# Interface mutations in a minibinder against an HK97 gp10 family phage protein

The starting design was a 67-residue minibinder with two helices and two strands, modelled against an HK97 gp10 family phage protein from Polyangium. Its second strand paired with a target strand, while its helices and first strand lay against the neighboring target helices. All structures and effects on binding described here were computed, not measured.

Target sequence: MKLSRVAGRGLLEMAKGLRGLSNGSHQTEVQKTLGKEAVELVRDGIESGRSPDGDAWPKRAADGALALQPLAAHVEYRPLPPNPFECAVEVRVNHWTAHFAQRGTLQHGVIHNPERALVPDGQPPPGWIARIRASAGVAFSAAVRRAVKGE

Starting binder sequence: MTEEEIEKFKEKLEKDLLENPEEYVSLKPSKDEEENEASFIATIKIKIGSVGKAIEEVEEAIEEYSQ

Co-folded model of the target and the binder:
């Protein structure tokens, strides 16, 4: 039994798409989605004045306002080198004061700046994992669908 | 293969490839604590082995029906 011309071309395009996927054609889009979602998680925390665990930061001592609001503009991601088995990005708050916020500071054994965590410091919160997995999963599913449909 | 059989084949491959595709999500601090501790690495591991099997099945179908 011979394939029709349309069916045969469809299978060849699907094979090409799947080979692209195995060579990492999905990685740029998955990394972009992963980075965007992780950046949004960090920015949401800063804008709400909360740690990744959801705990409210201490307010500014001088006026009681939410602290560190300008740092939201400095949240960035960069893709890490491609790997067929992993899509990874690094997310950072790219500002010199972020280090002091993350850990807090002591001066002569007294709290100089309270700790205001910007990023996870150990095990990530389950909600962060769930959101990142869902967003990256959507991007990967779209890549699979394109490969199978021959798009 | 008929057009209907090809469509069922595509649906099966899509389902197989998308069944529980995430394997691991990891959020870890950046290794460079001395300069900027306000960073982390987000990683998702993807099950590439299923794609290789799907390629073999498609290529076998093409070869079988191209004789």
């Amino acid at each position: 039994m011979k394939l029709s011309r349309v069916a045969g071309r469809g299978l060849l395009e699907m094979a090409k798409g799947l080979r692209g996927l195995s060579n990492g054609s999905h990685q740029t889009e998955v990394q972009k989605t992963l980075g965007k979602e992780a950046v949004e998680l960090v920015r949401d925390g800063i804008e709400s004045g909360r740690s990744p665990d959801g705990d409210a930061w201490p307010k500014r001592a001088a006026d009681g306002a939410l602290a560190l609001q300008p740092l939201a503009a400095h949240v960035e991601y960069r893709p890490l080198p491609p790997n067929p088995f992993e899509c990874a990005v690094e997310v950072r708050v790219n500002h010199w004061t972020a280090h002091f916020a993350q850990r807090g500071t002591l001066q002569h054994g007294v709290i100089h700046n309270p700790e205001r965590a910007l990023v996870p410091d150990g095990q990530p919160p389950p909600g962060w994992i769930a959101r990142i997995r869902a967003s990256a999963g959507v991007a990967f599913s779209a890549a699979v669908r394109r490969a199978v449909k021959g798009e | 293969m008929t057009e209907e059989e090809i469509e069922k084949f595509k649906e099966k491959l899509e389902k197989d490839l998308l069944e529980n595709p995430e394997e691991y999500v990891s959020l870890k601090p950046s290794k460079d604590e001395e300069e900027n501790e306000a960073s982390f690495i987000a990683t998702i591991k993807i099950k590439i082995g299923s794609v290789g099997k799907a390629i073999e099945e498609v290529e076998e179908a093409i070869e079988e029906y191209s004789q």

Backbone hydrogen bonds joined binder residues 38, 40, 42, 44 and 46 to target Val93, Val91, Val89, Cys87 and Phe85, respectively. The binder's first helix reached from target Ala7 and Met14 to Ser141 and Val144, and its second followed the target helix from Leu11 to Ser22. Each design was made from the running best and compared with it.

## The paired strand and its surroundings

The design carrying K10I and F40K scored below the starting design. Binder Lys10 had rested against target Met14 and Val148, and binder Phe40 had filled a hydrophobic pocket formed by target Ala38, Val42, Val91, Val119, Pro120 and Trp128. The variant could not be placed reliably, so its contacts were unknown. Burying a charge in that pocket was a plausible cost, but the mutations were not tested separately.

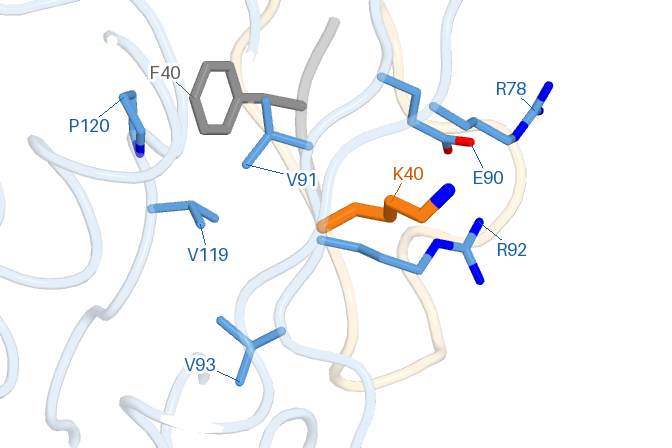
F40K, with the variant overlaid on the earlier pose, showing the old side chain in gray, the new one in orange and target Arg78, Glu90, Val91, Arg92, Val93, Val119 and Pro120 in blue. The close-ups each come from a single predicted structure, whose polar contacts are dashed; a bond that most other predictions lack is treated as absent in the text.

E22D with I44V scored about level with the starting design, which remained the running best. The shorter binder Asp22 lost the contact that glutamate had made with target Arg133. Binder Val44 kept the backbone bond to target Cys87 and the contact with Ala136, and also met Leu34, suggesting that either β-branched residue suited this nonpolar site.

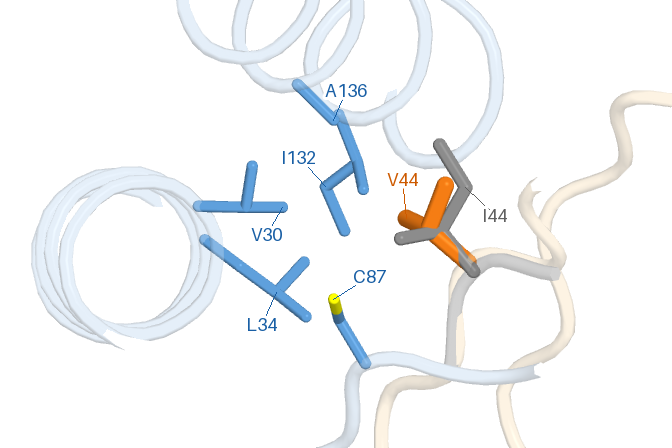
I44V among target Val30, Leu34, Cys87, Ile132 and Ala136.

A38M left predicted binding essentially unchanged. In the binder loop, methionine kept the backbone bond to target Val93 and the contact with Ala98, exchanging packing against Val93 for His99 and Gln102. Small gains elsewhere came with the loss of a hydrogen bond from binder Asn36 to the target Val93 backbone.

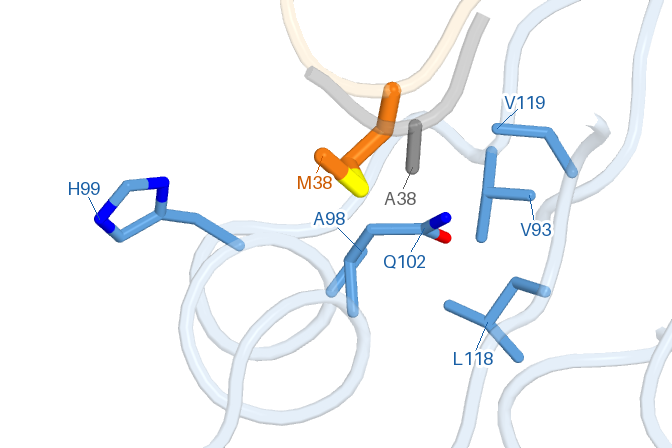
A38M beside target Val93, Ala98, His99 and Gln102.

The calculation was similarly indifferent to I48V. At the end of the binder's second strand, valine leaned on target Phe85 as isoleucine had, so the extra methyl group appeared dispensable.

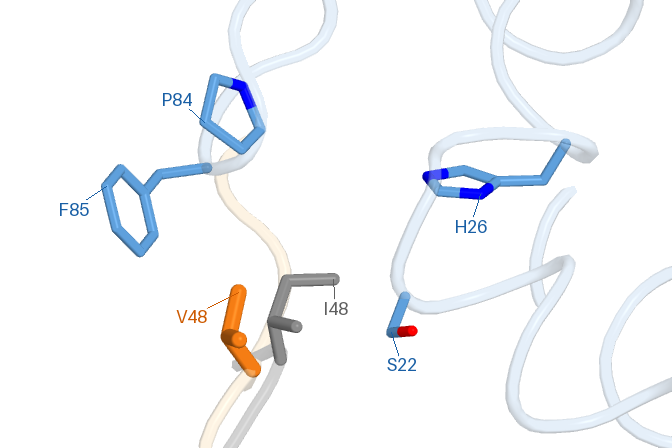
I48V near target Ser22, His26, Pro84 and Phe85.

## The amino terminus, the loop and the adjoining strands

With E3D, the design scored on a par with the running best. Binder Glu3 only grazed target Val6, and the aspartate only grazed target Ala7. The mutation preserved the charge at a position on the fringe of the interface.

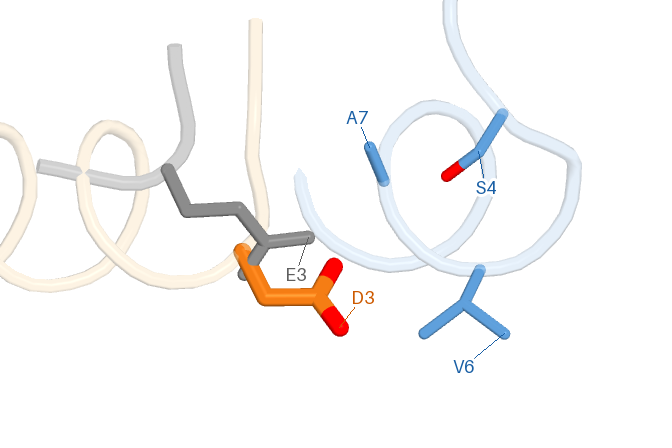
E3D near target Ser4, Val6 and Ala7.

E22G and S39A together were neither favored nor disfavored. Binder Gly22 gave up the contact with target Arg133, whereas binder Ala39 stayed against target Arg92 as serine had. Neither the glutamate side chain nor the serine hydroxyl seemed essential.

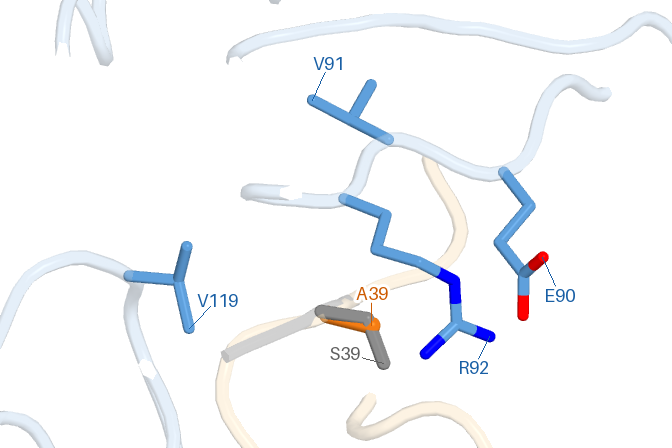
S39A beside target Glu90, Val91, Arg92 and Val119.

The combination of I6N and A42F was predicted to bind worse. Binder Ile6 had touched target Ala7, and binder Ala42 had faced target Leu34 while its backbone paired with Val89. No dependable model of the variant complex emerged. Phenylalanine may have crowded the paired strands, or asparagine may have weakened the helix and its nonpolar contact, but these possibilities could not be separated.

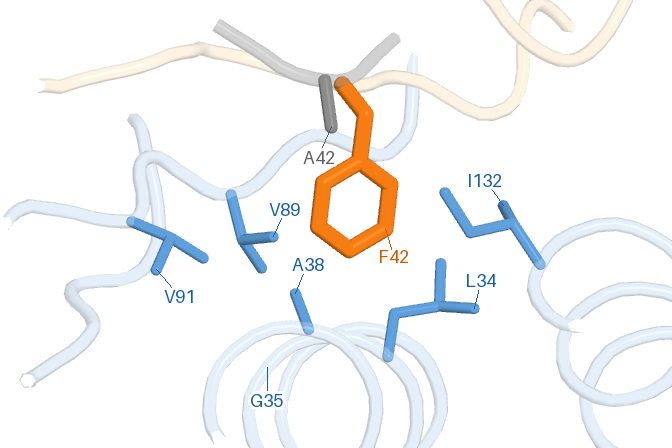
A42F among target Leu34, Gly35, Ala38, Val89, Val91 and Ile132.

Pairing E22G with E37Q made no appreciable difference. Binder Gly22 barely reached target Arg133. Binder Glu37 had contacted target His99 and formed a salt bridge with Arg103, whereas glutamine merely brushed target Val93, Asn94, His95 and His99. The salt bridge apparently contributed little, as is common for ion pairs that compete with water.

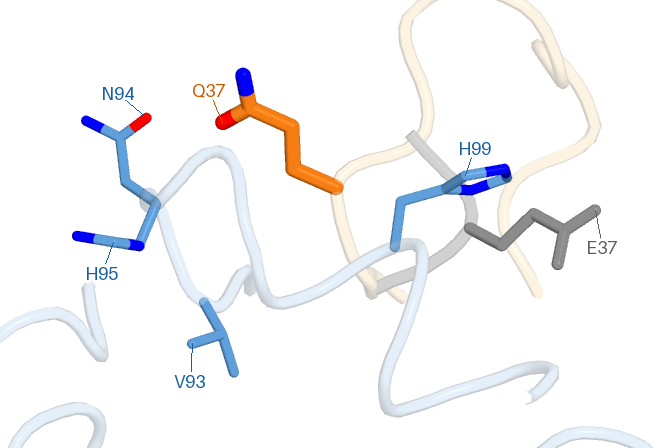
E37Q near target Val93, Asn94, His95 and His99, with the old binder overlaid on the new pose.

E33N also scored level with the running best. Neither glutamate nor asparagine at this binder loop position made a lasting contact with the target, consistent with the charge being unimportant there.

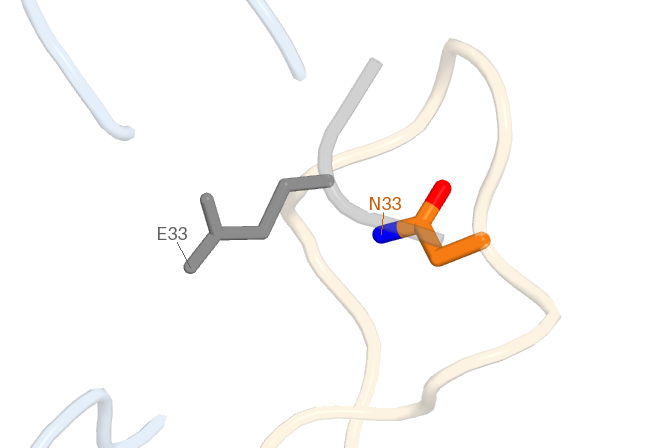
E33N, with the old binder overlaid on the new pose and no target residue close enough to draw.

I41V was predicted to bind about as well as the starting design, still the running best. Binder Val41 retained isoleucine's contacts with target Leu80 and Glu90, along with the β-branching that suits a strand.

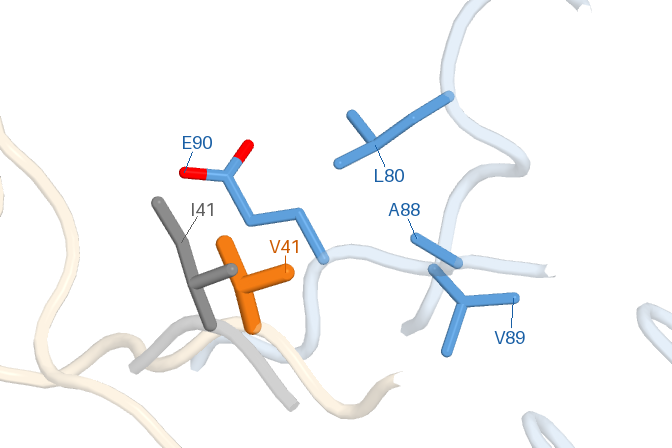
I41V beside target Leu80, Ala88, Val89 and Glu90.

## The target surfaces around Phe140 and Glu90

P21A scored far above the starting design and became the running best. Binder Pro21 had made no persistent contact, whereas alanine settled against target Phe140. Binder Ile46 also gained target Val30, although some contacts lapsed, including that of binder Ile44 with target Ala136. Proline restricts the backbone and lacks an amide hydrogen, so its removal may have let the first strand sit more comfortably, adding to the benefit of the new nonpolar contact.

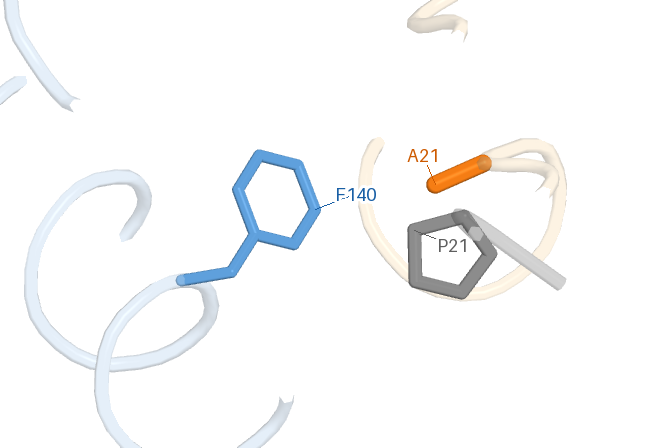
P21A beside target Phe140.

On the Ala21 background, S30F with D32E was strongly disfavored by the calculation. Binder Ser30 had hydrogen-bonded to target Glu90, and phenylalanine could only lie against that carboxylate. Binder Asp32 had formed a salt bridge with target Arg92, despite the nearby like charge of Glu90, but the longer glutamate held no stable contact. Losing these polar pairings probably hurt, though the share of each mutation was unresolved.

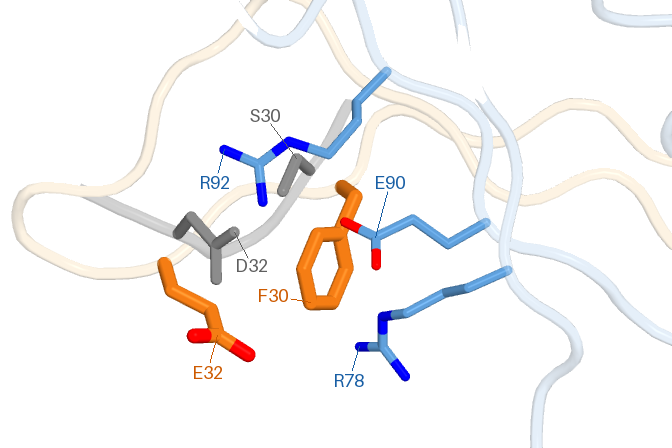
S30F and D32E near target Arg78, Glu90 and Arg92.

L17G was predicted to bind far worse than the running best. Binder Leu17 had covered target Val144, while glycine scarcely reached target Phe140. The neighboring binder Leu18 also shifted from target Ser141 and Val144 toward Gly137. Glycine both removes hydrophobic surface and destabilizes helices, which could explain a disturbance extending beyond the mutated position.

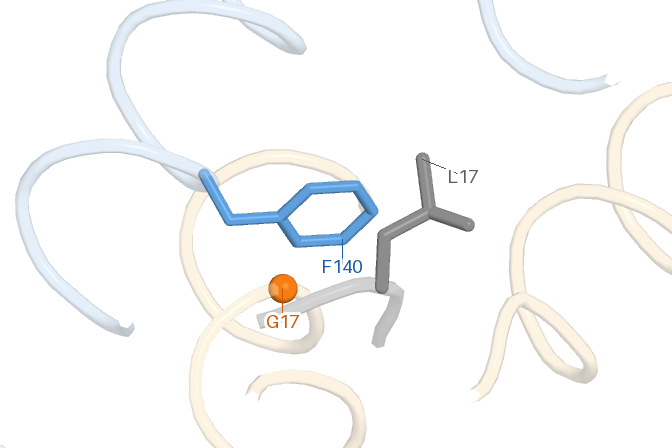
L17G near target Phe140, with the old binder overlaid on the new pose.

The design with A21G and I44A scored far below the running best. Binder Gly21 kept only a glancing contact with target Phe140. Binder Ala44 preserved the backbone bond to target Cys87 and touched Leu34, but binder Leu18 lost target Phe140 and binder Ile46 lost target Val30. Both mutations removed nonpolar bulk and may have loosened their strands, so neither could be blamed alone.

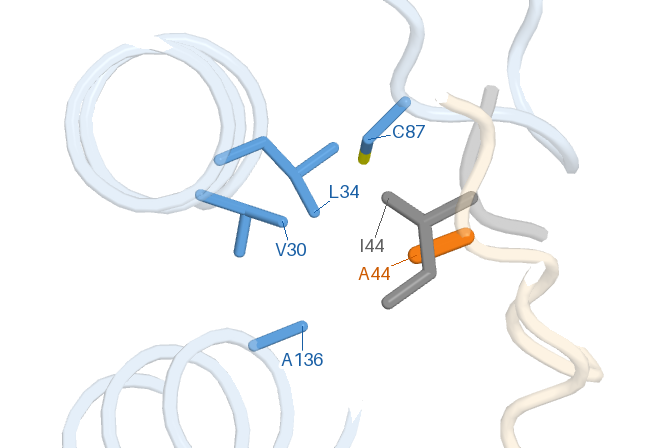
I44A among target Val30, Leu34, Cys87 and Ala136.

## The hydrophobic faces of the target helices

V51I scored about the same as the running best and was not retained. In the binder's second helix, isoleucine kept valine's contacts with target Leu18 and Ser22 and added Leu21. The site accommodated the larger residue without evident benefit.

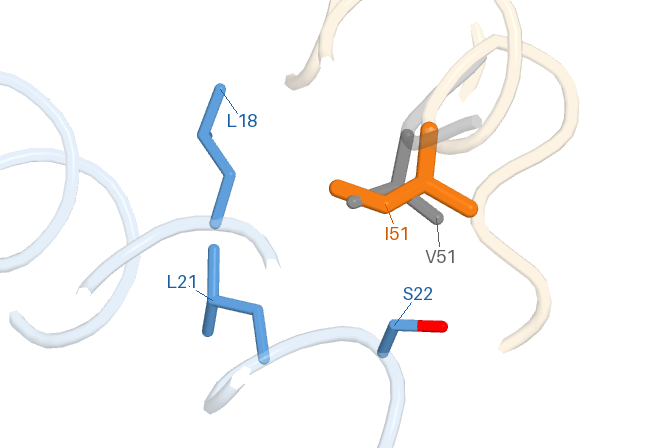
V51I beside target Leu18, Leu21 and Ser22.

L13I together with I44V was favored by the calculation, and both joined Ala21 in the running best. Binder Leu13 had only skimmed target Met14, whereas isoleucine engaged target Met14 and Leu18. Binder Val44 kept the backbone bond to target Cys87 and gained packing against Val30, Leu34 and Ala136. Closer hydrophobic fit at either site could have been responsible. I44V had been neutral alongside E22D, but that design still carried Pro21 and did not settle which mutation mattered here.

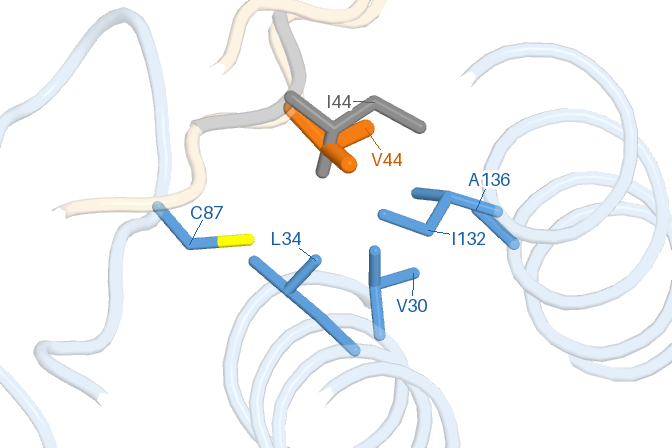
I44V surrounded by target Val30, Leu34, Cys87, Ile132 and Ala136.

L18T with V44A scored far below this new running best. Binder Thr18 stayed against target Ser141 and Val144 but lost leucine's contact with Phe140. Binder Ala44 kept target Leu34 and the Cys87 backbone bond while losing Val30 and Ala136. Thinner packing at both sites was a likely cause, perhaps compounded by threonine's poor fit to a helix.

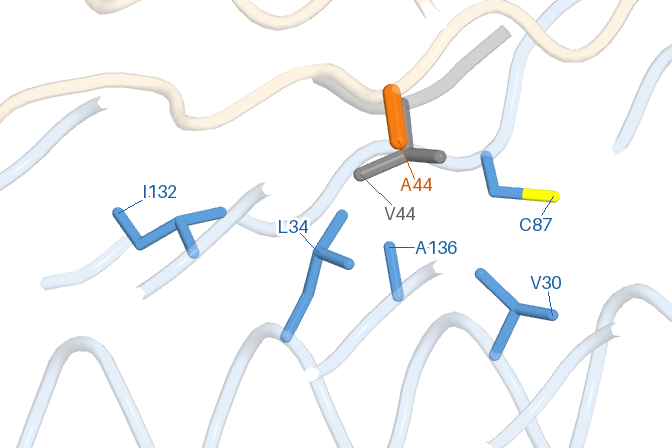
V44A among target Val30, Leu34, Cys87, Ile132 and Ala136.

E23Y with V51I was predicted to bind better, and both mutations were carried forward. Binder Glu23 had made only faint contact with target Arg133, Gly137 and Phe140, whereas tyrosine lay firmly against these residues and Ala136. An aromatic ring can cover the shallow surface that glycine and alanine leave on a helix. Binder Ile51 touched target Leu18 and Ser22 as valine had. Because V51I alone had been neutral on the preceding background, tyrosine was the likelier source of the gain.

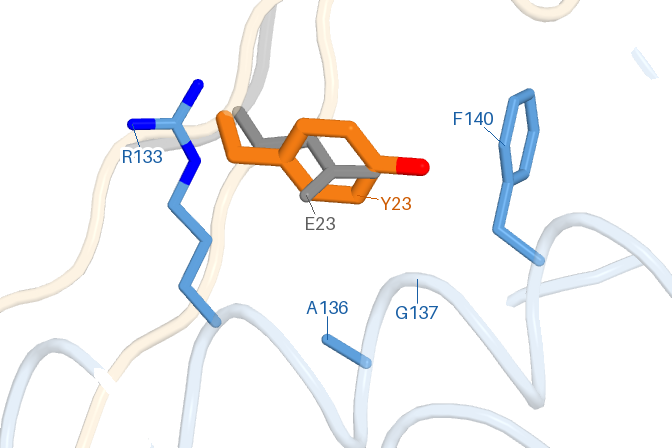
E23Y beside target Arg133, Ala136, Gly137 and Phe140.

## The interface as a whole

The best design overall carried L13I, P21A, E23Y, I44V and V51I. It scored far above the starting design, and its interface was predicted with confidence.

Final binder sequence: MTEEEIEKFKEKIEKDLLENAEYYVSLKPSKDEEENEASFIATVKIKIGSIGKAIEEVEEAIEEYSQ

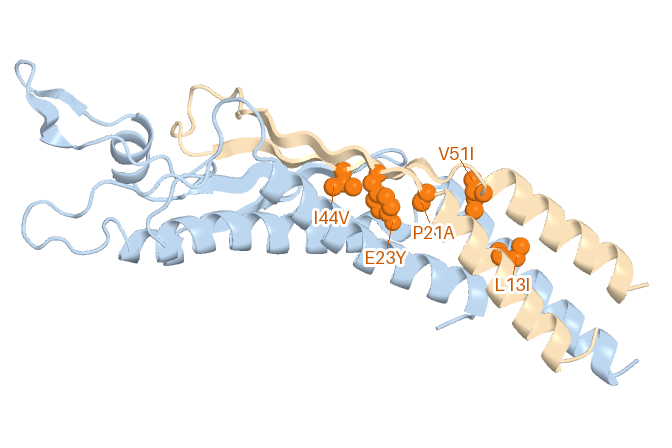
The final complex, with the target in pale blue, the binder in pale orange and side chains that differ from the start as orange spheres.

The predictions favored a binder that paired its backbone with the target strand from Cys87 to Val93 and fitted nonpolar side chains against the adjacent helices. Along the binder strand, this meant phenylalanine at 40 in the pocket by target Trp128, a small residue at 42 and a β-branched residue at 44. The target helix bearing Phe140 and Val144 was best matched by binder leucines at 17 and 18, alanine at 21 and tyrosine at 23. Binder Phe9, Ile13 and the aliphatic residues at 51, 55, 58 and 62 covered the target helix from Leu11 to Ser22. Near target Glu90 and Arg92, the short polar binder residues Ser30 and Asp32 were preferred as a pair.

The clearest choices for a binder to avoid, each isolated by a single mutation, were proline at 21 and glycine at 17. Lysine at 40, phenylalanine at 30 or 42, alanine at 44, glycine at 21 and threonine at 18 appeared only in disfavored double mutants, as did I6N, K10I and D32E, so the evidence against each was weaker. The calculation tolerated the mutations tried at binder positions 3, 22, 33, 37, 38, 39, 41 and 48.